# Two helices on HybG: a residue-by-residue account of a minibinder interface

## The surface under the binder

The target was HybG, the bacterial hydrogenase-2 operon protein, a small chaperone of the HypC family that takes part in hydrogenase maturation. The binder, a 90-residue minibinder, covered a largely nonpolar patch built from the target's strands (Leu47, His49, Ile52, Ile54, Leu57) and one face of its helices (Thr65, Ile68, Trp69, Leu72). Acidic residues, Glu55, Asp61, Glu64 and Glu71, lay around that patch, and the loop residues Ala7, Ala35, Leu36 and Thr50 completed it.

Target sequence: MRSMCLAVPIKVVEVLEGQMAIGEQMGVQVEFSTALLGAVQLGDYVLVHTGIAIETLDEADAQETLSIWNELNSTLGS

The binder met this surface with helix 1 and helix 4. Both the complexes and the binding outcomes described here were computed from models; neither was measured.

Starting binder sequence: SGAEKLALRFLNFMIWMISTKYRDNPKSADIVSKLYEVKSYLSEGNVDEAERLMSEAANLIRELSEGEDEALEEGIETIFMLFDYIKRKQ

Co-folded model of the target and the binder:
Amino acid sequence: MRSMCLAVPIKVVEVLEGQMAIGEQMGVQVEFSTALLGAVQLGDYVLVHTGIAIETLDEADAQETLSIWNELNSTLGS
Amino acid sequence: SGAEKLALRFLNFMIWMISTKYRDNPKSADIVSKLYEVKSYLSEGNVDEAERLMSEAANLIRELSEGEDEALEEGIETIFMLFDYIKRKQ
């Protein structure tokens, strides 16, 4: 069952042409569009939803976002 | 709060998608207007009013996309989960 797609912060490791980028999360690389933001930089943390970067986050925002998602997932996993 | 910031970010995504992918549809402007009102209520801390208006917007978004836009649907679901989270923390 696919009940939700939670946006998890991803660190940008490569900027591609055509408003695309590659990010890394826990050793896994994912490609996403930067069309909404226009541009991202190497080392940025970005919030990605359905393959689209929707916001750049600083480290504190990234940690807070993860905390919220973890809390939501723990209520579902019980 | 962090959850309010996240909800606003997903609302911005919804506005962007409707304004770009569905820009030629005559209903898009009204939906975008409703989403800006949702943002306004949420920014004022009025989560209950934001949620009520978001329910109306979600129905219109589903009509606009004919239920076929997974990104919009997942965005709607995420926004409602964040509203519930915010209310639990109040």

In each trial, three edits were made together on the baseline, the best design so far.

## The nonpolar face of helix 1 and its neighbors

Trial 1 combined F10H, E74Y and M81N on the starting design. Together they were predicted to be damaging, and the baseline stayed. In the baseline, the binder's Phe10 packed against the target's Ala7, His49, Ile54 and Trp69, while Glu74 formed a salt bridge with Arg2 and touched Cys5. Met81 made only slight contact with Leu6 and Leu72. The new side chains could not be placed reliably. One plausible factor is that histidine is smaller and more polar than phenylalanine, so it suits a greasy pocket less well.

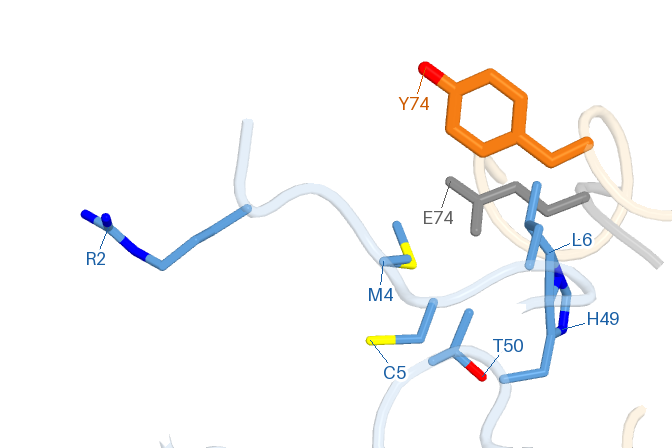
Close-up of E74Y, with the old side chain in gray, the new one in orange and the target's Arg2, Met4, Cys5, Leu6, His49 and Thr50 in blue. Dashes in these pictures mark polar contacts in a single prediction; the text counts only contacts that most of the models share.

Trial 2 brought in L6E, F13V and E74I. Computed binding went down sharply, so the baseline was kept. The binder's Leu6 had rested against the target's Thr65, Ile68 and Trp69, and Phe13 against Leu36, His49 and Ile54; Glu74 was the partner of Arg2. No dependable model of the new contacts emerged. L6E probably hurt by putting a negative charge among mostly nonpolar neighbors, though the trial cannot separate it from the other two edits.

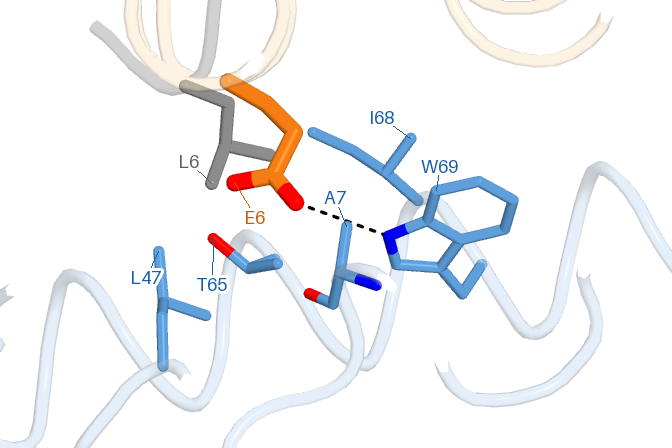
Close-up of L6E beside the target's Ala7, Leu47, Thr65, Ile68 and Trp69.

Trial 3 tested L6R, F10Y and E70A. The modelled interaction became much weaker, and the baseline did not change. Leu6 and Phe10 both contacted the target's Trp69 in the baseline, whereas Glu70 had no lasting contact with the target. The replacements' positions were again uncertain. Arginine's positive charge was likely a poor match for the nonpolar surroundings of Leu6, but F10Y may have contributed too.

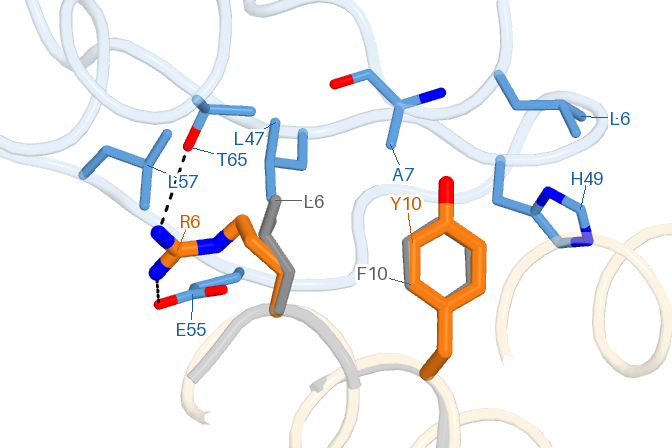
Close-up of F10Y and L6R near the target's Leu6, Ala7, Leu47, His49, Glu55, Leu57 and Thr65.

## Where both helices meet the strands and Glu71

Trial 4 joined F13W, A71D and Y85E. The set was predicted to be damaging, leaving the baseline in place. The binder's Ala71 had made a backbone hydrogen bond to the target's His49 and packed on Thr50. Its Tyr85 had packed on Ile68, Glu71 and Leu72 and hydrogen-bonded to Glu71. The model did not settle on trustworthy positions for the substitutes. Y85E would place a negative charge near the target's own Glu71, and repulsion there is a reasonable suspicion.

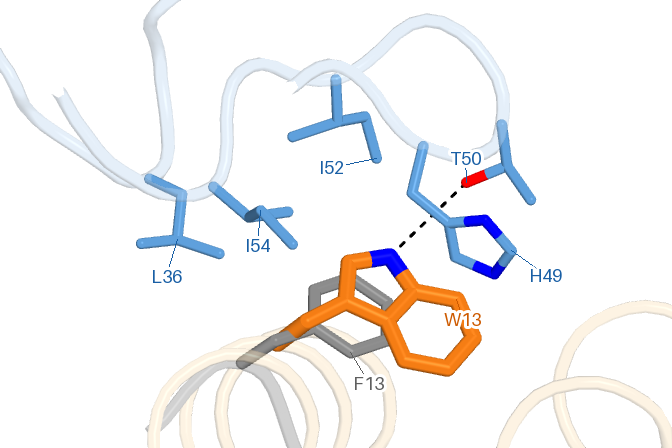
Close-up of F13W with the target's Leu36, His49, Thr50, Ile52 and Ile54.

Trial 5 made the edits F10W, Y85F and K89A. Computed binding went down, and the baseline carried on unchanged. Here two of the binder's links to the target's Glu71 were at stake: the hydrogen bond from Tyr85 and the salt bridge from Lys89. Phenylalanine lacks the hydroxyl and alanine lacks the charge, so losing these polar partners may have mattered. F10W altered the pocket by Trp69 at the same time, and the new arrangement could not be modelled with confidence.

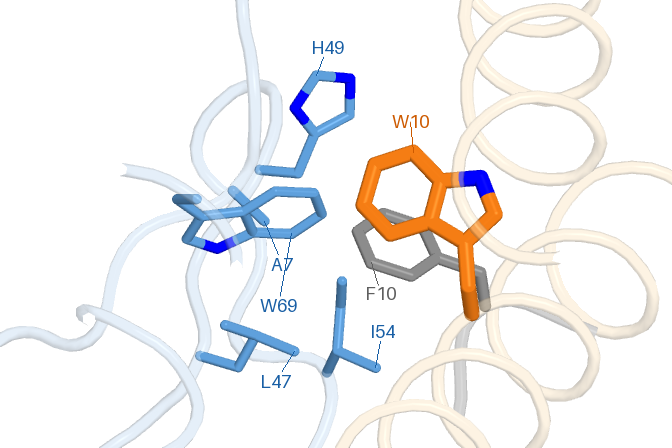
Close-up of F10W with the target's Ala7, Leu47, His49, Ile54 and Trp69.

Trial 6 introduced S1G, A3S and L6D. The modelled interaction got weaker, so the baseline remained. Ser1 had only grazed the target's Glu64, and Ala3 had only grazed Ile68; Leu6 was the one substantial contact of the three. The likeliest explanation is the charge of aspartate at that nonpolar position, although the altered side chains had no reliable placement.

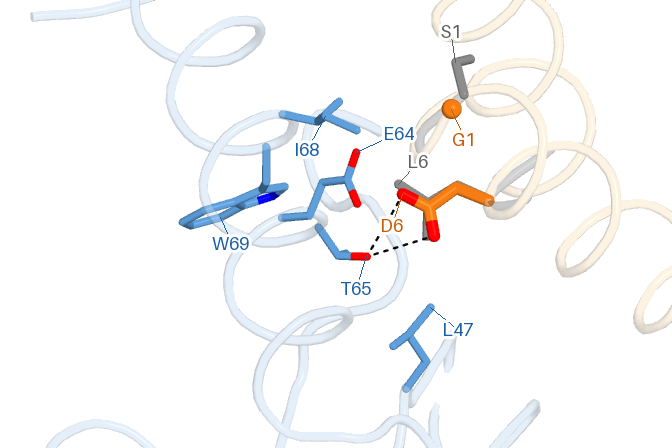
Close-up of L6D and S1G around the target's Leu47, Glu64, Thr65, Ile68 and Trp69.

Trial 7 paired F13W with G2K and A71V. This combination was predicted to be disadvantageous, and the baseline held. Gly2 had offered a backbone hydrogen bond to the target's Glu64, and Ala71 another to His49. What became of them is unclear, since the edited residues were not confidently positioned. Tryptophan and valine are both bulkier than the residues they replaced, so crowding is possible.

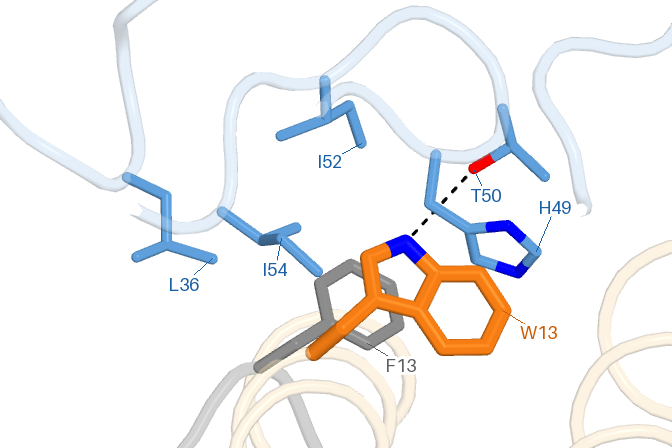
Close-up of F13W with the target's Leu36, His49, Thr50, Ile52 and Ile54.

## The strand edge by Asp61 and the patch at His49

Trial 8 consisted of S1D, R9Y and M14L. Computed binding went up by a large margin, and this design became the new baseline. The binder's Arg9 had packed on the target's Glu55 and Leu57 and formed a salt bridge with Asp61. Tyr9 kept the packing but gave up the salt bridge. Asp1 had no steady contact, and position 14 had none before or after; Phe10 lost its touch on Ala7. Tyrosine's aromatic ring may suit this edge better than a charged chain, but the contact list alone does not explain so large a gain, nor does the trial isolate R9Y.

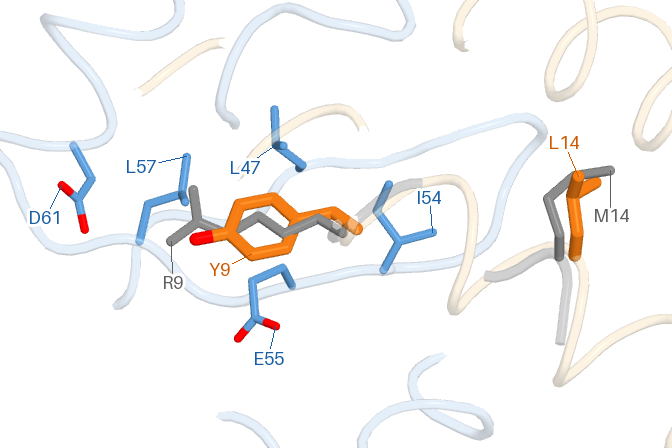
Close-up of R9Y and M14L with the target's Leu47, Ile54, Glu55, Leu57 and Asp61.

Trial 9 applied A71E, G75E and Y85F to the new baseline. The modelled interaction became far weaker, and the edits were not kept. Glu71 of the binder lost both the backbone hydrogen bond to the target's His49 and the packing on Thr50. Glu75 did gain a hydrogen bond and packing at His49, while Phe85 kept its packing but lost the hydrogen bond to the target's Glu71. Elsewhere, Phe10 regained Ala7 and Trp16 lost Ala35. The new contact at His49 evidently did not make up for the combined losses in the prediction.

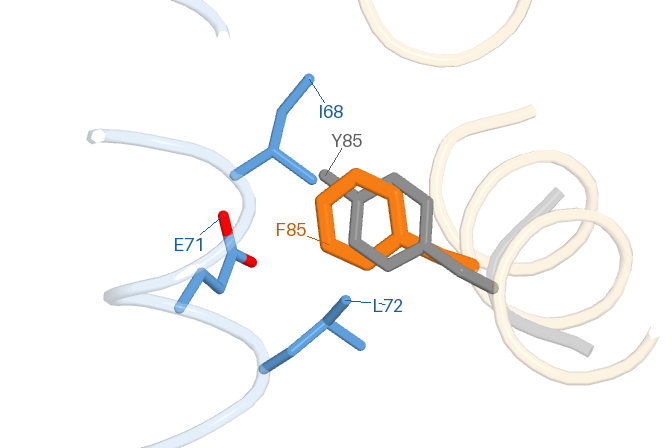
Close-up of Y85F with the target's Ile68, Glu71 and Leu72.

Trial 10 comprised D1S, R23K and G75A. It was predicted to be advantageous, a plain gain, and it set the next baseline. Residues 1 and 23 had no steady contact with the target in either version. Gly75 had merely brushed the target's His49; Ala75 packed on it. Phe13 also gained Ile52, and Thr78 gained Trp69. The small nonpolar methyl group of alanine probably helped fill the space by His49, though the other edits came with it.

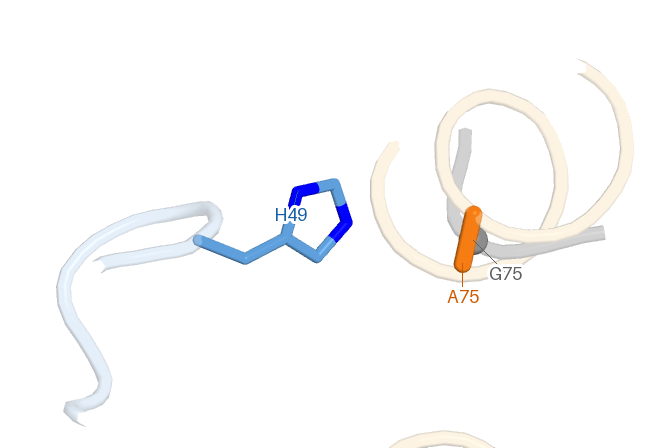
Close-up of G75A at the target's His49.

Trial 11 put together I18V, E49D and A71G. The set was tolerated, with computed binding essentially level, so the baseline was retained. Binder residues 18 and 49 stayed clear of the target. Gly71 kept the backbone hydrogen bond to the target's His49 but dropped the packing on Thr50, and Phe13 lost Ile52. That bond does not depend on alanine's side chain, which may be why the smaller residue was acceptable.

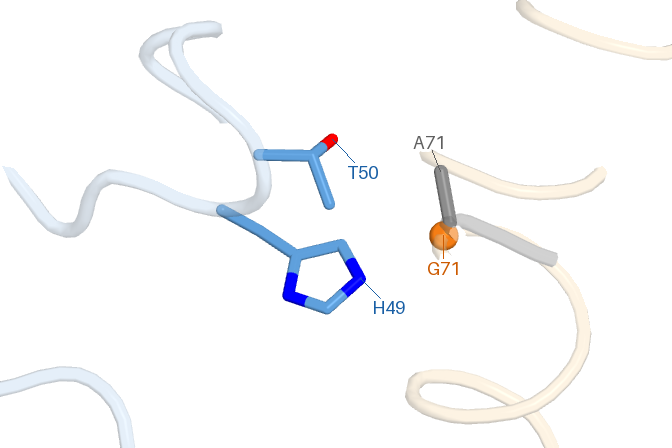
Close-up of A71G with the target's His49 and Thr50.

## The helix 1 row, the Trp69 contact and the outer faces

Trial 12 changed F13Y, E74I and L82Y. Computed binding fell steeply, and the baseline was left as it was. Tyr13 gained a hydrogen bond to the target's Thr50 yet lost Leu36 and Ile52. Ile74 packed on Cys5 and His49, where Glu74 had by then only skimmed His49 and Thr50. Tyr82 shifted from Trp69 to Ile68, and the binder's Leu6 and Phe10 lost Trp69 as well, while Ala75 lost His49. Reduced nonpolar contact around Trp69 is a likely contributor.

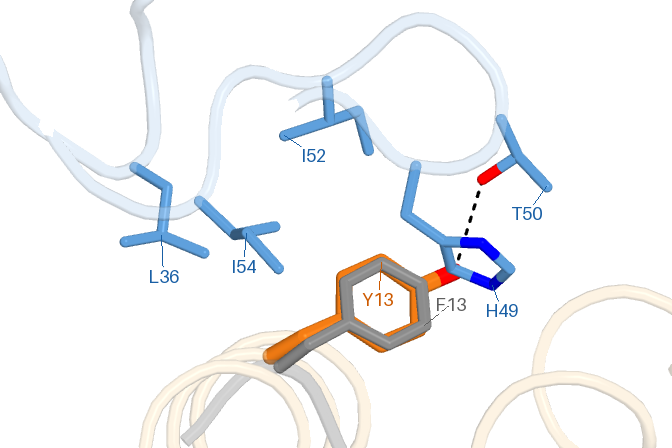
Close-up of F13Y with the target's Leu36, His49, Thr50, Ile52 and Ile54.

Trial 13 carried Y9L, F13L and E74I. It was predicted to be severely damaging, and the baseline stood. Tyr9 had packed on the target's Leu47, Ile54, Glu55 and Leu57, and Phe13 on Leu36, His49, Ile52 and Ile54. The substitutes had no dependable pose. Leucine is nonpolar but has no aromatic ring, which suggests that greasiness alone may not be enough at these positions.

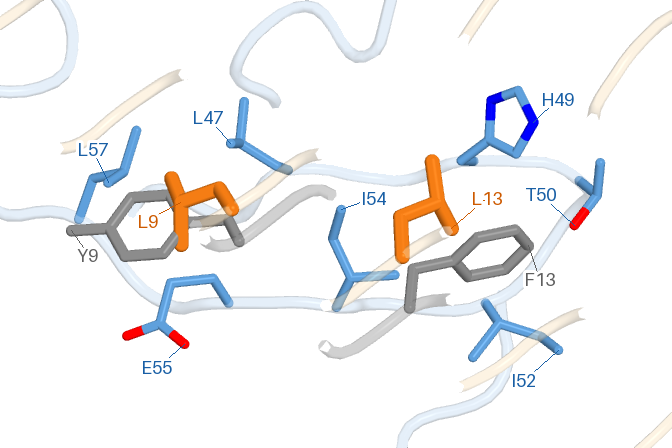
Close-up of F13L and Y9L with the target's Leu47, His49, Thr50, Ile52, Ile54, Glu55 and Leu57.

Trial 14 altered R52E, S65A and E68R. The modelled interaction was practically unchanged, and the baseline was carried forward. None of these binder residues had steady contact with the target before or after. Even swaps of charge had little predicted effect, probably because they lay away from the interface.

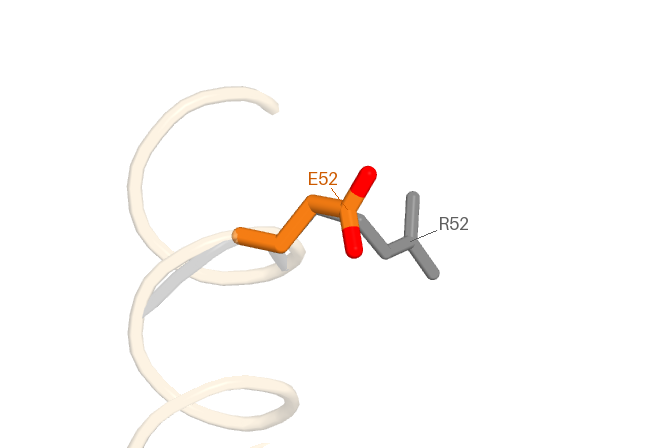
Close-up of R52E, where no target residue is close enough to be drawn.

Trial 15 included L6M, F13T and W16L. Computed binding dropped heavily, and the baseline was preserved. Leu6 had faced the target's Thr65, Ile68 and Trp69, while Trp16 had covered Ala35, Leu36 and Ile52. The new contacts were not resolved with confidence. F13T and W16L both replaced a large aromatic side chain with a smaller one, so lost packing is a fair inference; the share due to L6M is unknown.

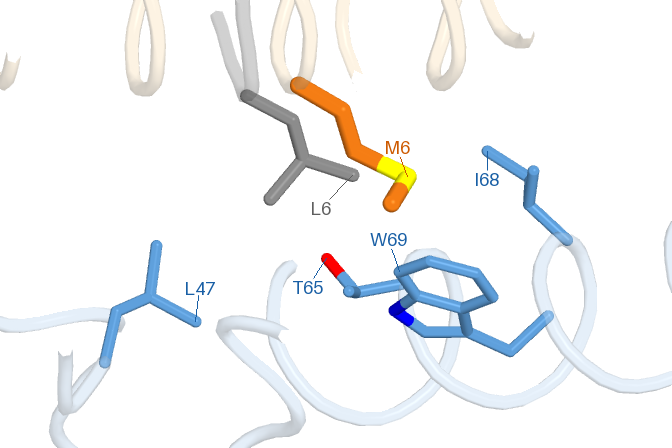
Close-up of L6M with the target's Leu47, Thr65, Ile68 and Trp69.

Trial 16 assembled A3G, E74R and L82H. The trio was predicted to be strongly damaging, so the baseline persisted. Ala3 and Glu74 had made only light contact, but Leu82 packed on the target's Trp69. The edited side chains had no reliable modelled position. Histidine's greater polarity may have suited that contact poorly.

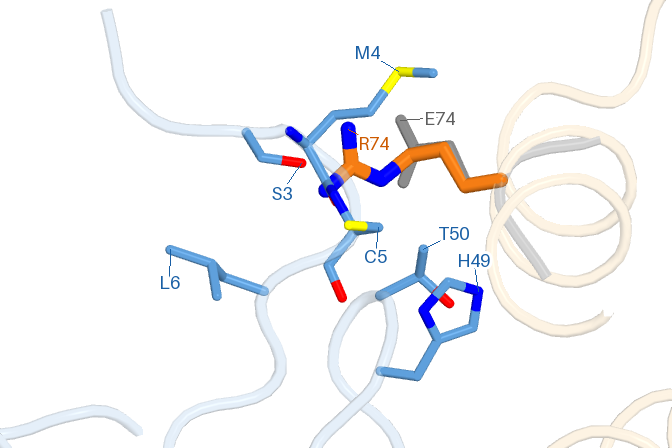
Close-up of E74R, laid onto the earlier design's pose, with the target's Ser3, Met4, Cys5, Leu6, His49 and Thr50.

Trial 17 used A3K, N12Y and A75N. The modelled interaction weakened greatly, and the baseline was not replaced. Asn75 only brushed the target's His49, where Ala75 had packed. Ala71 lost its backbone hydrogen bond to His49 and its packing on Thr50, and Thr78 lost Trp69. Lys3 made slight contact with Glu64 and Ile68, Tyr12 lost a faint touch on Leu36, and Phe10 gained Ala7. The larger, polar asparagine may have disturbed the helix 4 contact, but the edits were not separated.

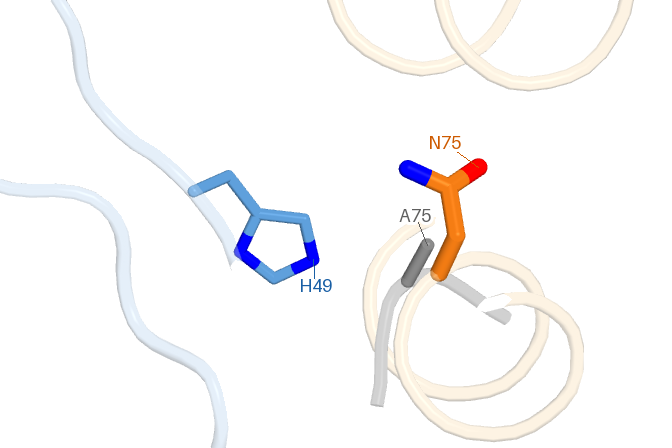
Close-up of A75N at the target's His49.

The overall best was therefore the design from trial 10, which differed from the start by R9Y, M14L, R23K and G75A. Its computed binding was far better than the starting design's.

Final binder sequence: SGAEKLALYFLNFLIWMISTKYKDNPKSADIVSKLYEVKSYLSEGNVDEAERLMSEAANLIRELSEGEDEALEEAIETIFMLFDYIKRKQ

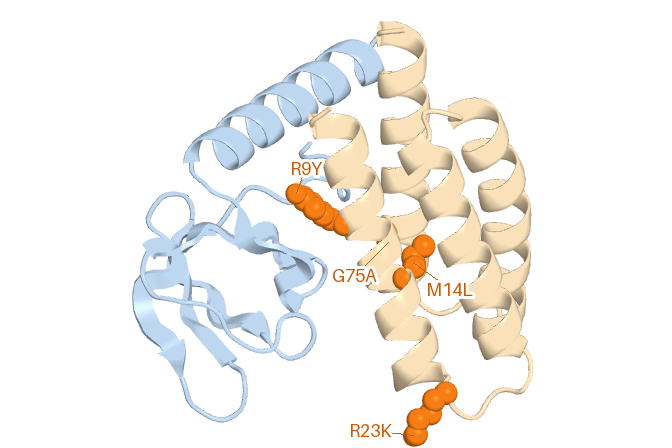
The whole final complex, with the target in pale blue, the binder in pale orange and the side chains that differ from the start as orange spheres.

## What this surface wants from a binder

The predictions favored a nonpolar, largely aromatic row on helix 1: Leu6 against Trp69, Tyr9 along Leu47 to Leu57, Phe10 between His49 and Trp69, and Phe13 and Trp16 toward Leu36 and Ile52. Charged replacements at position 6 always appeared in losing sets, as did every replacement tried at positions 10 and 13, even other aromatics. Tyr9 came in with a large gain, and Y9L sat in a heavy loss, but neither edit was tested alone.

On helix 4, the predictions favored small residues near His49. Position 71 tolerated glycine, while aspartate, valine and glutamate came only with losses. At position 75, alanine accompanied a gain, and glutamate and asparagine accompanied large losses. Leu82 suited Trp69, and Tyr85 and Lys89 supplied polar partners for Glu71. Position 74 is harder to read: no replacement appeared in a winning set, yet Glu74 made only faint contact in the best design.

The safest course the predictions suggest is to keep charge out of the nonpolar center, keep bulk away from position 71, and reserve charged or hydrogen-bonding groups for the acidic rim, where Lys5 also paired with Asp61. Residues far from the target, such as 52, 65 and 68, seemed free to vary. Because all edits came in threes, these remain leanings rather than proven rules for single positions.